# Mutating a minibinder against the tellurite resistance protein TerB

The starting design is a helical minibinder of 77 residues that lays its second helix across its target, the tellurite resistance protein TerB from Mucilaginibacter. Every structure and effect described here comes from computer prediction rather than measurement.

Target sequence: MYQRDYILNEARKFAQLLARLMGLKVDGDDVTFRQEFNAALQAEYDIAAETLLTLDEDAFTQHIENATYSPEKLNALGQLLYVYAEPLEQNDDTRLLLKKVLIIFDALERKHHFQAFENIARRNDILRFLN

Starting binder sequence: SPLDEIIDFLEIGIAIARKLGPKKRKNLAKIVKTAASIELSFVLGAYYYYDDDNDEETRRKIRRIIELLMEAQALMQ

Backbone model:
């Protein structure tokens, strides 16, 4: 199997995962959402959700800098964390989570030279929220 | 082709969303846009890394997807 085919198969998997998790948020099914979010992080990112969510900014930065995630998987992680944070409320947990999303965007731009249409708009929304 | 699949997904999702009330329309448009954006980022990554399909037909399909993503964004307000 060619590496290109692997990347394209990954595309469908992550698109379906995000659609599923967003659907669970719309339905208000927090239990299933948290179960599937954690399972996806363990399966695709080899980290428990509780561990990733409790890292402080410096530890999260080190995790992202040391990880071997492809730029596409790292981008998908940023989307996953934002979906977890929604609906956004002004509290310390939400603020930390949104800072983690910004750390991912920074890593994508500096380390991988990766820019996506969605990320540019989302960075601005996050900066407005955190300001 | 992967781009044709993304186009079809966006067109169908947008058509369904337009028939819904404002809250359900916004929610569905957001889901459709996010899923298509992720899939597009993987497809473009694969094309870039392997220098695949940089012809006019491919560029036209990418432009169409961007137009559809903007249309979905407008449905979200």
């Amino acid at each position: 199997m060619y590496q290109r085919d692997y990347i394209l198969n990954e595309a469908r998997k992550f698109a379906q995962l995000l659609a599923r998790l967003m659907g669970l948020k719309v339905d208000g099914d927090d239990v299933t959402f948290r179960q599937e979010f954690n399972a996806a992080l363990q399966a695709e990112y080899d980290i428990a959700a509780e561990t990733l969510l409790t890292l402080d900014e410096d530890a999260f930065t080190q995790h992202i800098e040391n990880a071997t995630y492809s730029p596409e998987k790292l981008n998908a992680l940023g989307q996953l964390l934002y979906v977890y944070a929604e609906p956004l409320e002004q509290n310390d947990d939400t603020r930390l989570l949104l800072k983690k999303v910004l750390i991912i965007f920074d890593a994508l731009e500096r380390k991988h030279h990766f820019q996506a249409f969605e990320n540019i708009a989302r960075r601005n929304d996050i900066l407005r929220f955190l300001n | 082709s992967p781009l044709d699949e993304i186009i079809d997904f966006l067109e169908i999702g947008i058509a369904i969303a337009r028939k819904l009330g404002p809250k359900k329309r916004k929610n569905l448009a957001k889901i459709v846009k996010t899923a298509a954006s992720i899939e597009l980022s993987f497809v473009l990554g694969a094309y870039y890394y392997y220098d695949d399909d940089n012809d006019e037909e491919t560029r036209r399909k990418i432009r169409r997807i961007i137009e559809l993503l903007m249309e979905a964004q407008a449905l979200m307000q």

Along that helix, binder residues I31, T34, A35, I38, F42, V43 and A46 cover a largely nonpolar strip of the target running from I7 to M22. Salt bridges surround it, joining binder E5, K30, K33 and D52 to target R12, E86, E118 and R4, respectively. Each candidate is built on the running best and compared with it.

## F42Y

The first candidate adds a hydroxyl to binder F42, which sits among target I7, E10, A11, F14, E72 and K73. The predicted loss is large, and the starting design stays. The binder can no longer be placed reliably, so there are no contacts to interpret. The site may lack room for the longer side chain.

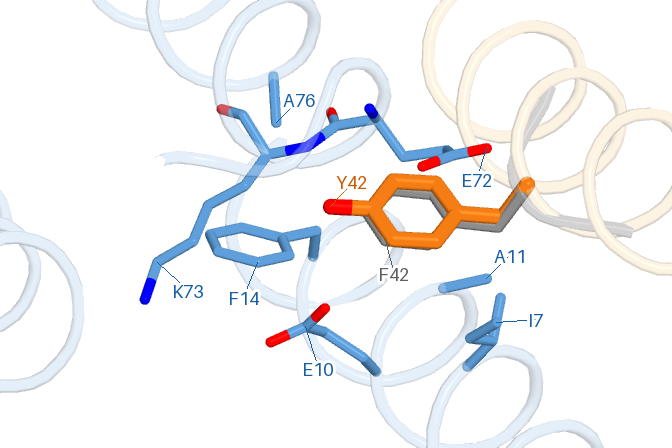
F42Y, with the old side chain in gray, the new one in orange, and target residues including I7, F14 and E72 in blue. Throughout, dashed lines are the polar contacts of just the one model drawn; a bond that most other predictions lack is treated as absent in the text.

## F42H

The same phenylalanine, between target F14, E72 and their neighbors, now becomes histidine. Predicted binding is much stronger, making this the running best. H42 keeps contact with target E72 and forms a hydrogen bond to N75. A smaller ring with polar nitrogens probably suits this partly polar site.

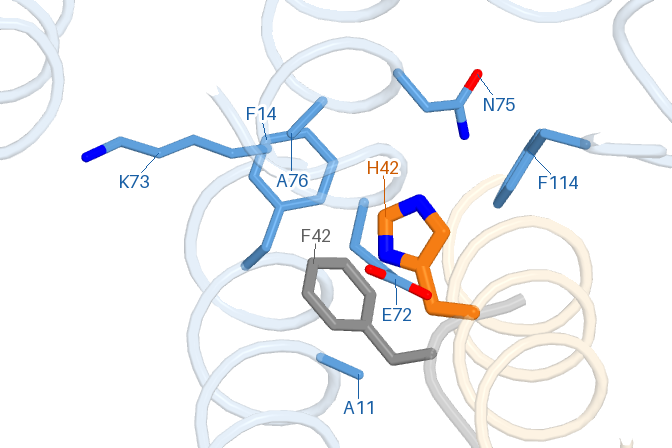
F42H among target residues including E72, N75 and F114.

## E39W

Binder E39 lies against target A11, R12 and A15 and forms a salt bridge with R12. Replacing it with tryptophan is expected to help, and the mutation is carried forward. W39 meets the same residues without the charge pair. Its broad ring plausibly covers the alanines and the arginine's hydrocarbon stem well enough to outweigh that loss.

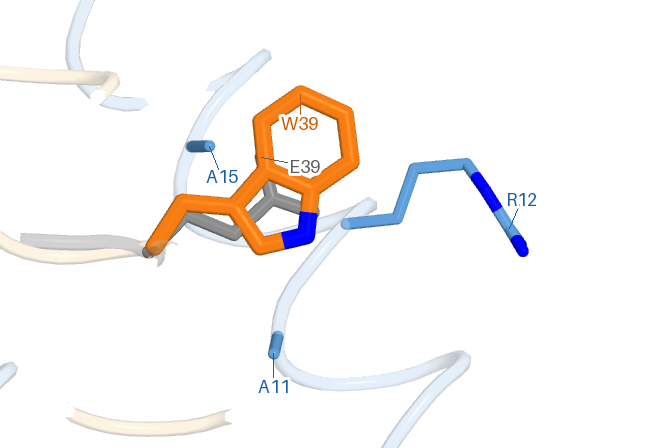
E39W beside target A11, R12 and A15.

## E5W/I38L

This candidate puts tryptophan at binder E5, a salt bridge partner of target R12, and leucine at binder I38, which touches target F14 and Q79. The pair gives a predicted loss and is dropped. W5 only grazes target R12, while L38 meets F14 and L18 but leaves Q79. Either the missing salt bridge or the altered branching could be responsible.

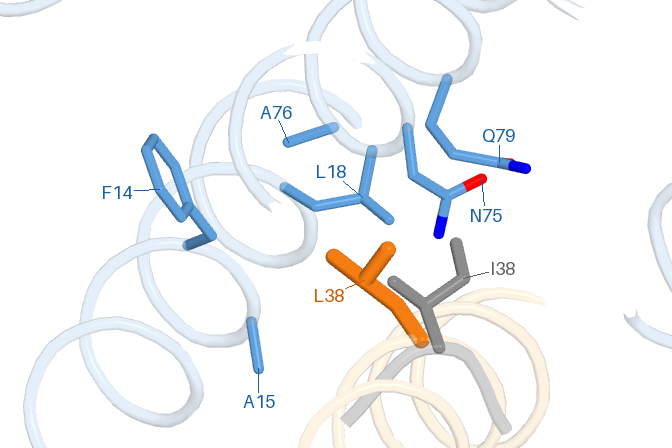
I38L with target residues including F14, L18 and Q79.

## I38V/Y49R

Binder I38, still against target F14 and Q79, shrinks to valine, while binder Y49, which has no lasting target contact, becomes arginine. Together they bring a predicted gain, and both enter the running best. V38 touches target F14, L18 and Q79, and R49 rests on target P71 with a salt bridge to E72. Binder H42 also reaches target F114. The helix may seat more snugly, though neither mutation can be credited alone.

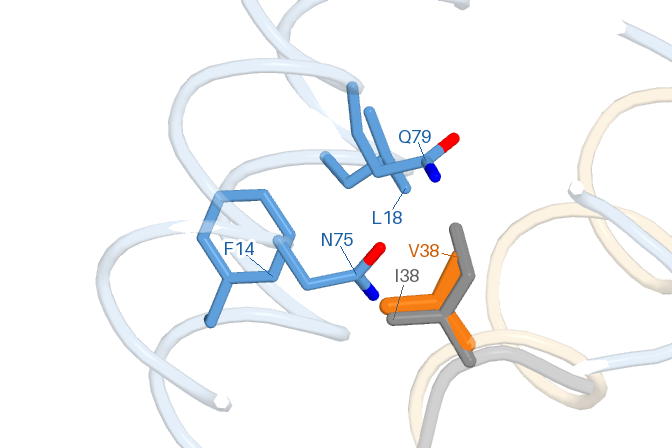
I38V with target F14, L18, N75 and Q79.

## V43N/Y47Q

Polar amides replace binder V43, which touches target L8, and binder Y47, which touches R4 and L8. Predicted binding is weaker, so neither is kept. N43 remains against target L8, but Q47 finds no consistent partner. Poorer nonpolar cover for that leucine is a likely cause.

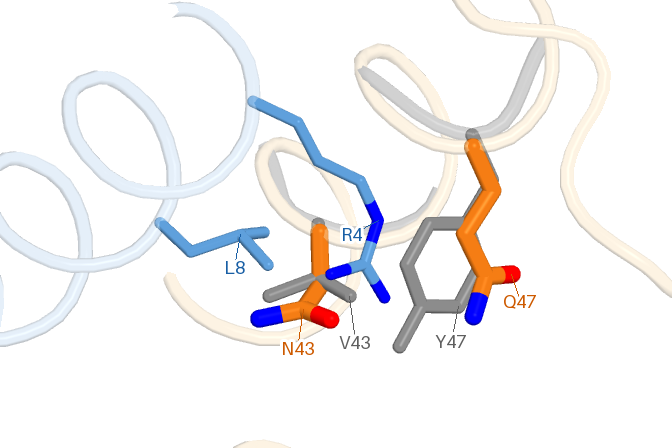
V43N/Y47Q near target R4 and L8.

## V38H

Histidine takes the place of binder V38 among target F14, L18 and Q79. This is expected to hurt greatly, and valine stays. H38 contacts target F14, L18 and A76 instead. A rigid polar ring probably fits badly in this mostly hydrophobic space.

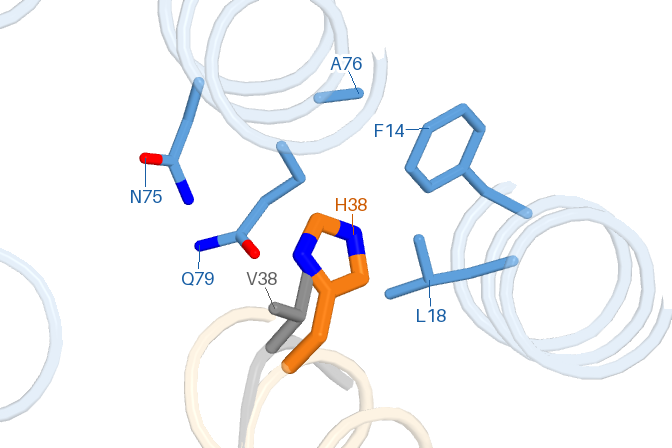
V38H with target residues including F14, L18 and A76.

## E5M

Methionine replaces binder E5, removing its salt bridge to target R12. Predicted binding is about the same, and the running best keeps glutamate. M5 lies against the arginine, so either packing compensates or the charge pair contributes little.

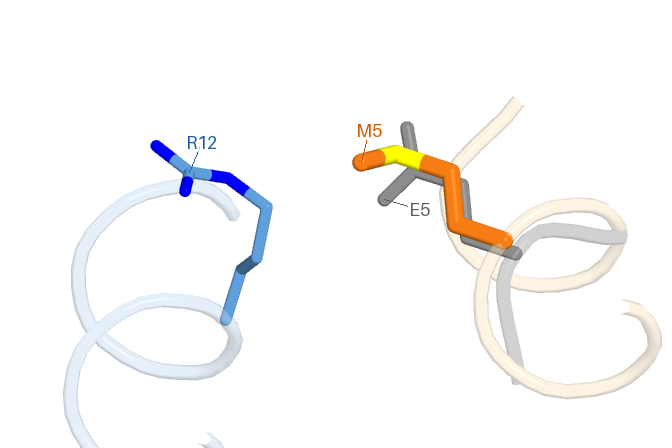
E5M beside target R12.

## W39F

Binder W39, spanning target A11, R12 and A15, is reduced to phenylalanine. A predicted loss follows, and tryptophan is retained. F39 still touches target A11 and R12 but misses A15, and several contacts shift elsewhere. This suggests that the breadth of the ring matters.

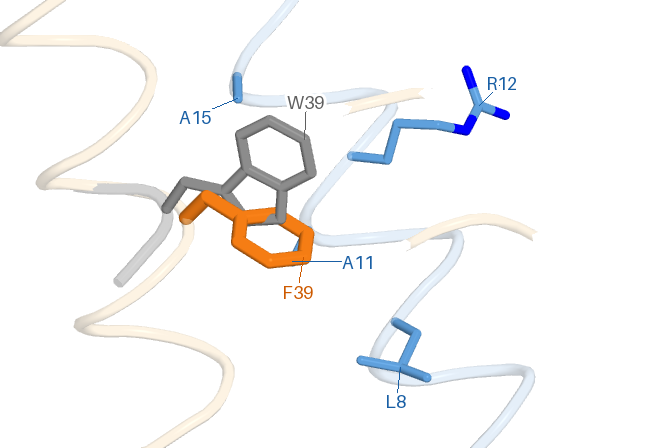
W39F with target L8, A11, R12 and A15.

## R49K

Lysine substitutes for binder R49, which touches target P71 and pairs with E72. The prediction is essentially unchanged, and arginine stays. K49 loses both contacts and merely brushes target I7, implying that the salt bridge is dispensable.

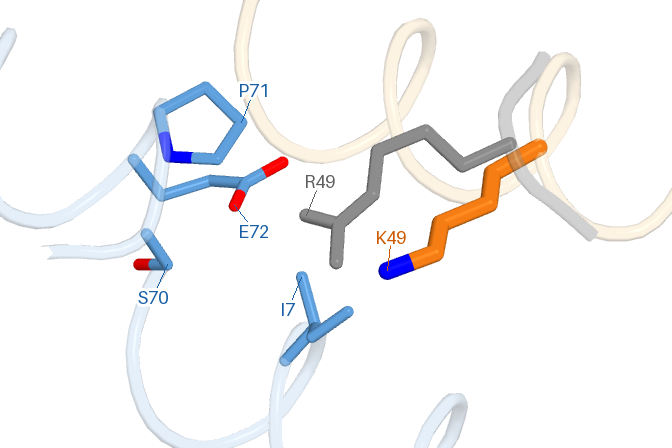
R49K near target I7, S70, P71 and E72.

## A35L

Binder A35, in light contact with target A15, L18 and A19, grows to leucine. Predicted binding is much weaker, and the candidate is discarded. L35 presses against target A15 and A19, while binder H42 loses target F114 and binder Y47 loses target L8. The added bulk may wedge the helices apart.

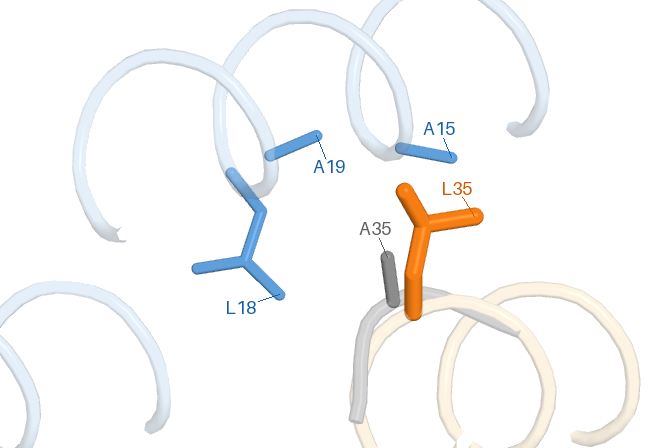
A35L facing target A15, L18 and A19.

## Y47R

Arginine replaces binder Y47, which rests on target R4 and L8. The mutation is expected neither to help nor to hurt, so tyrosine remains. R47 gives up that packing and sits near the like charge of target R4. The contacts do not explain why this is tolerated.

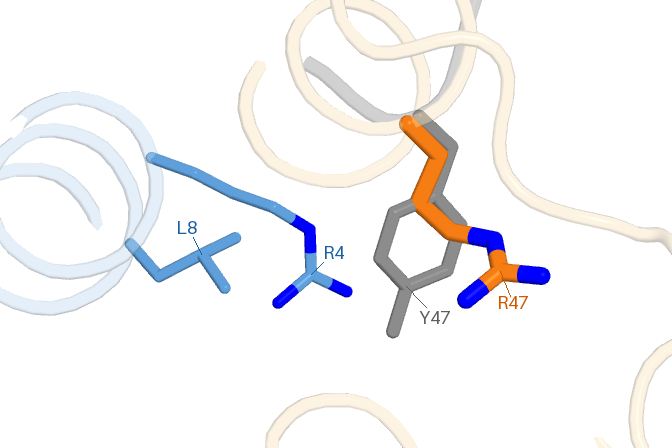
Y47R beside target R4 and L8.

## V43E

Binder V43, against target L8, becomes glutamate. The result is a predicted loss, leaving the running best as it is. E43 touches target L8 and A11, and binder D52 loses its salt bridge to target R4. Stripping water from a charged group beside nonpolar residues is probably costly, consistent with the earlier candidate containing V43N.

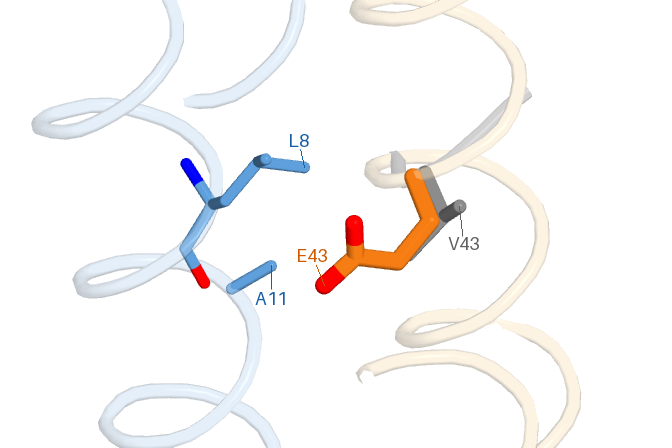
V43E with target L8 and A11.

## I31L/A46D

Leucine replaces binder I31, which contacts target A19 and M22, and aspartate replaces binder A46, which contacts target I7. The predicted loss is large, and both are dropped. L31 keeps the same partners, whereas D46 only skims target R4, I7, L8 and E72. A charge beside the target's isoleucine is the likelier cause, but the two mutations are not tested separately.

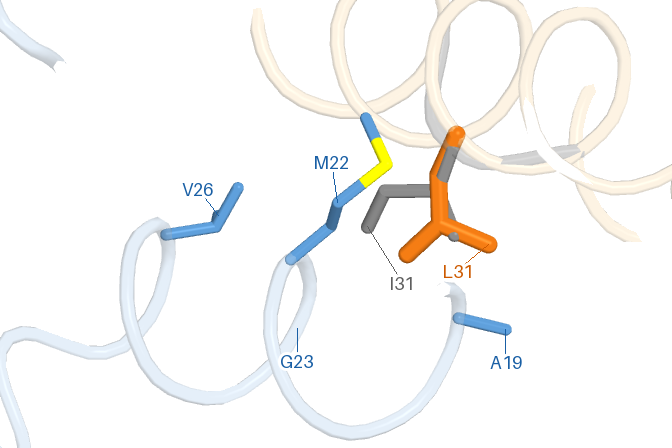
I31L with target A19, M22, G23 and V26.

## R49E

This mutation reverses the charge of binder R49, the partner of target P71 and E72. Predicted binding holds roughly level, and arginine is kept. E49 makes no persistent target contact. The gain from I38V/Y49R therefore probably owes more to the valine, or to removing tyrosine, than to the arginine's contacts.

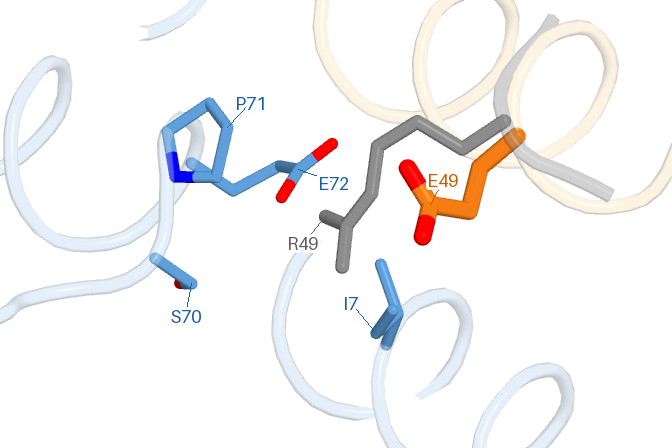
R49E near target I7, S70, P71 and E72.

## H42M

Methionine replaces binder H42, which touches target E72, N75 and F114 and hydrogen bonds to N75. The change is expected to hurt, so histidine stays. M42 contacts target A11 and E72 but loses N75 and F114. A flexible nonpolar chain apparently cannot stand in for the compact, hydrogen-bonding ring.

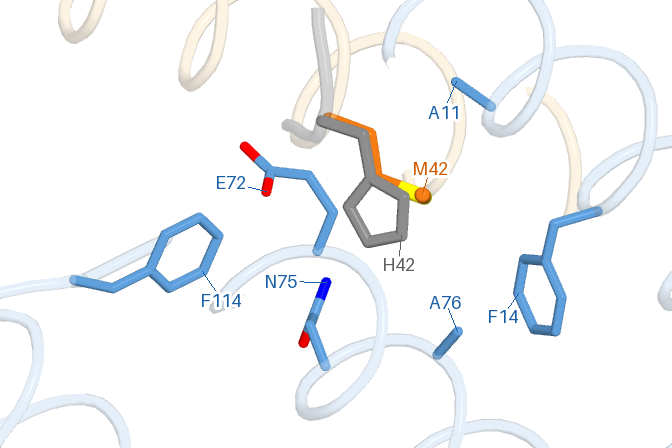
H42M among target residues including A11, E72, N75 and F114.

## I38V/E39W/F42H/Y49R

The best design overall carries these four mutations. Its predicted binding is much stronger than that of the starting design, and its interface is modelled with confidence.

Final binder sequence: SPLDEIIDFLEIGIAIARKLGPKKRKNLAKIVKTAASVWLSHVLGAYYRYDDDNDEETRRKIRRIIELLMEAQALMQ

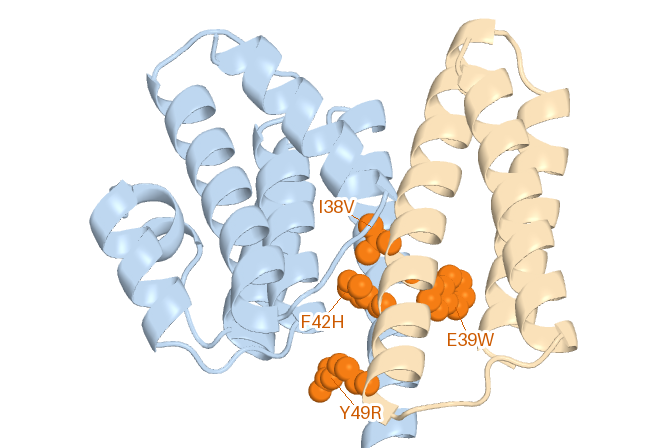
The final complex, with the target in pale blue, the binder in pale orange, and the side chains of I38V/E39W/F42H/Y49R as orange spheres.

## What this target wants from a binder

The predictions favor a helix whose central positions each match a different patch of TerB. Binder position 42 does best with histidine, a compact ring that can hydrogen bond to target N75. Position 39 benefits from a broad tryptophan over target A11, R12 and A15, and position 38 appears to suit a small, branched, nonpolar side chain against target F14 and L18.

Around that core, the predictions favor keeping binder position 35 small, 43 nonpolar and, less certainly, 46 small and uncharged. They disfavor tyrosine or methionine at 42, histidine at 38 and the smaller phenylalanine at 39. Binder positions 5, 47 and 49 are more forgiving, and the salt bridges at 5 and 49 can each be given up with little change in predicted binding.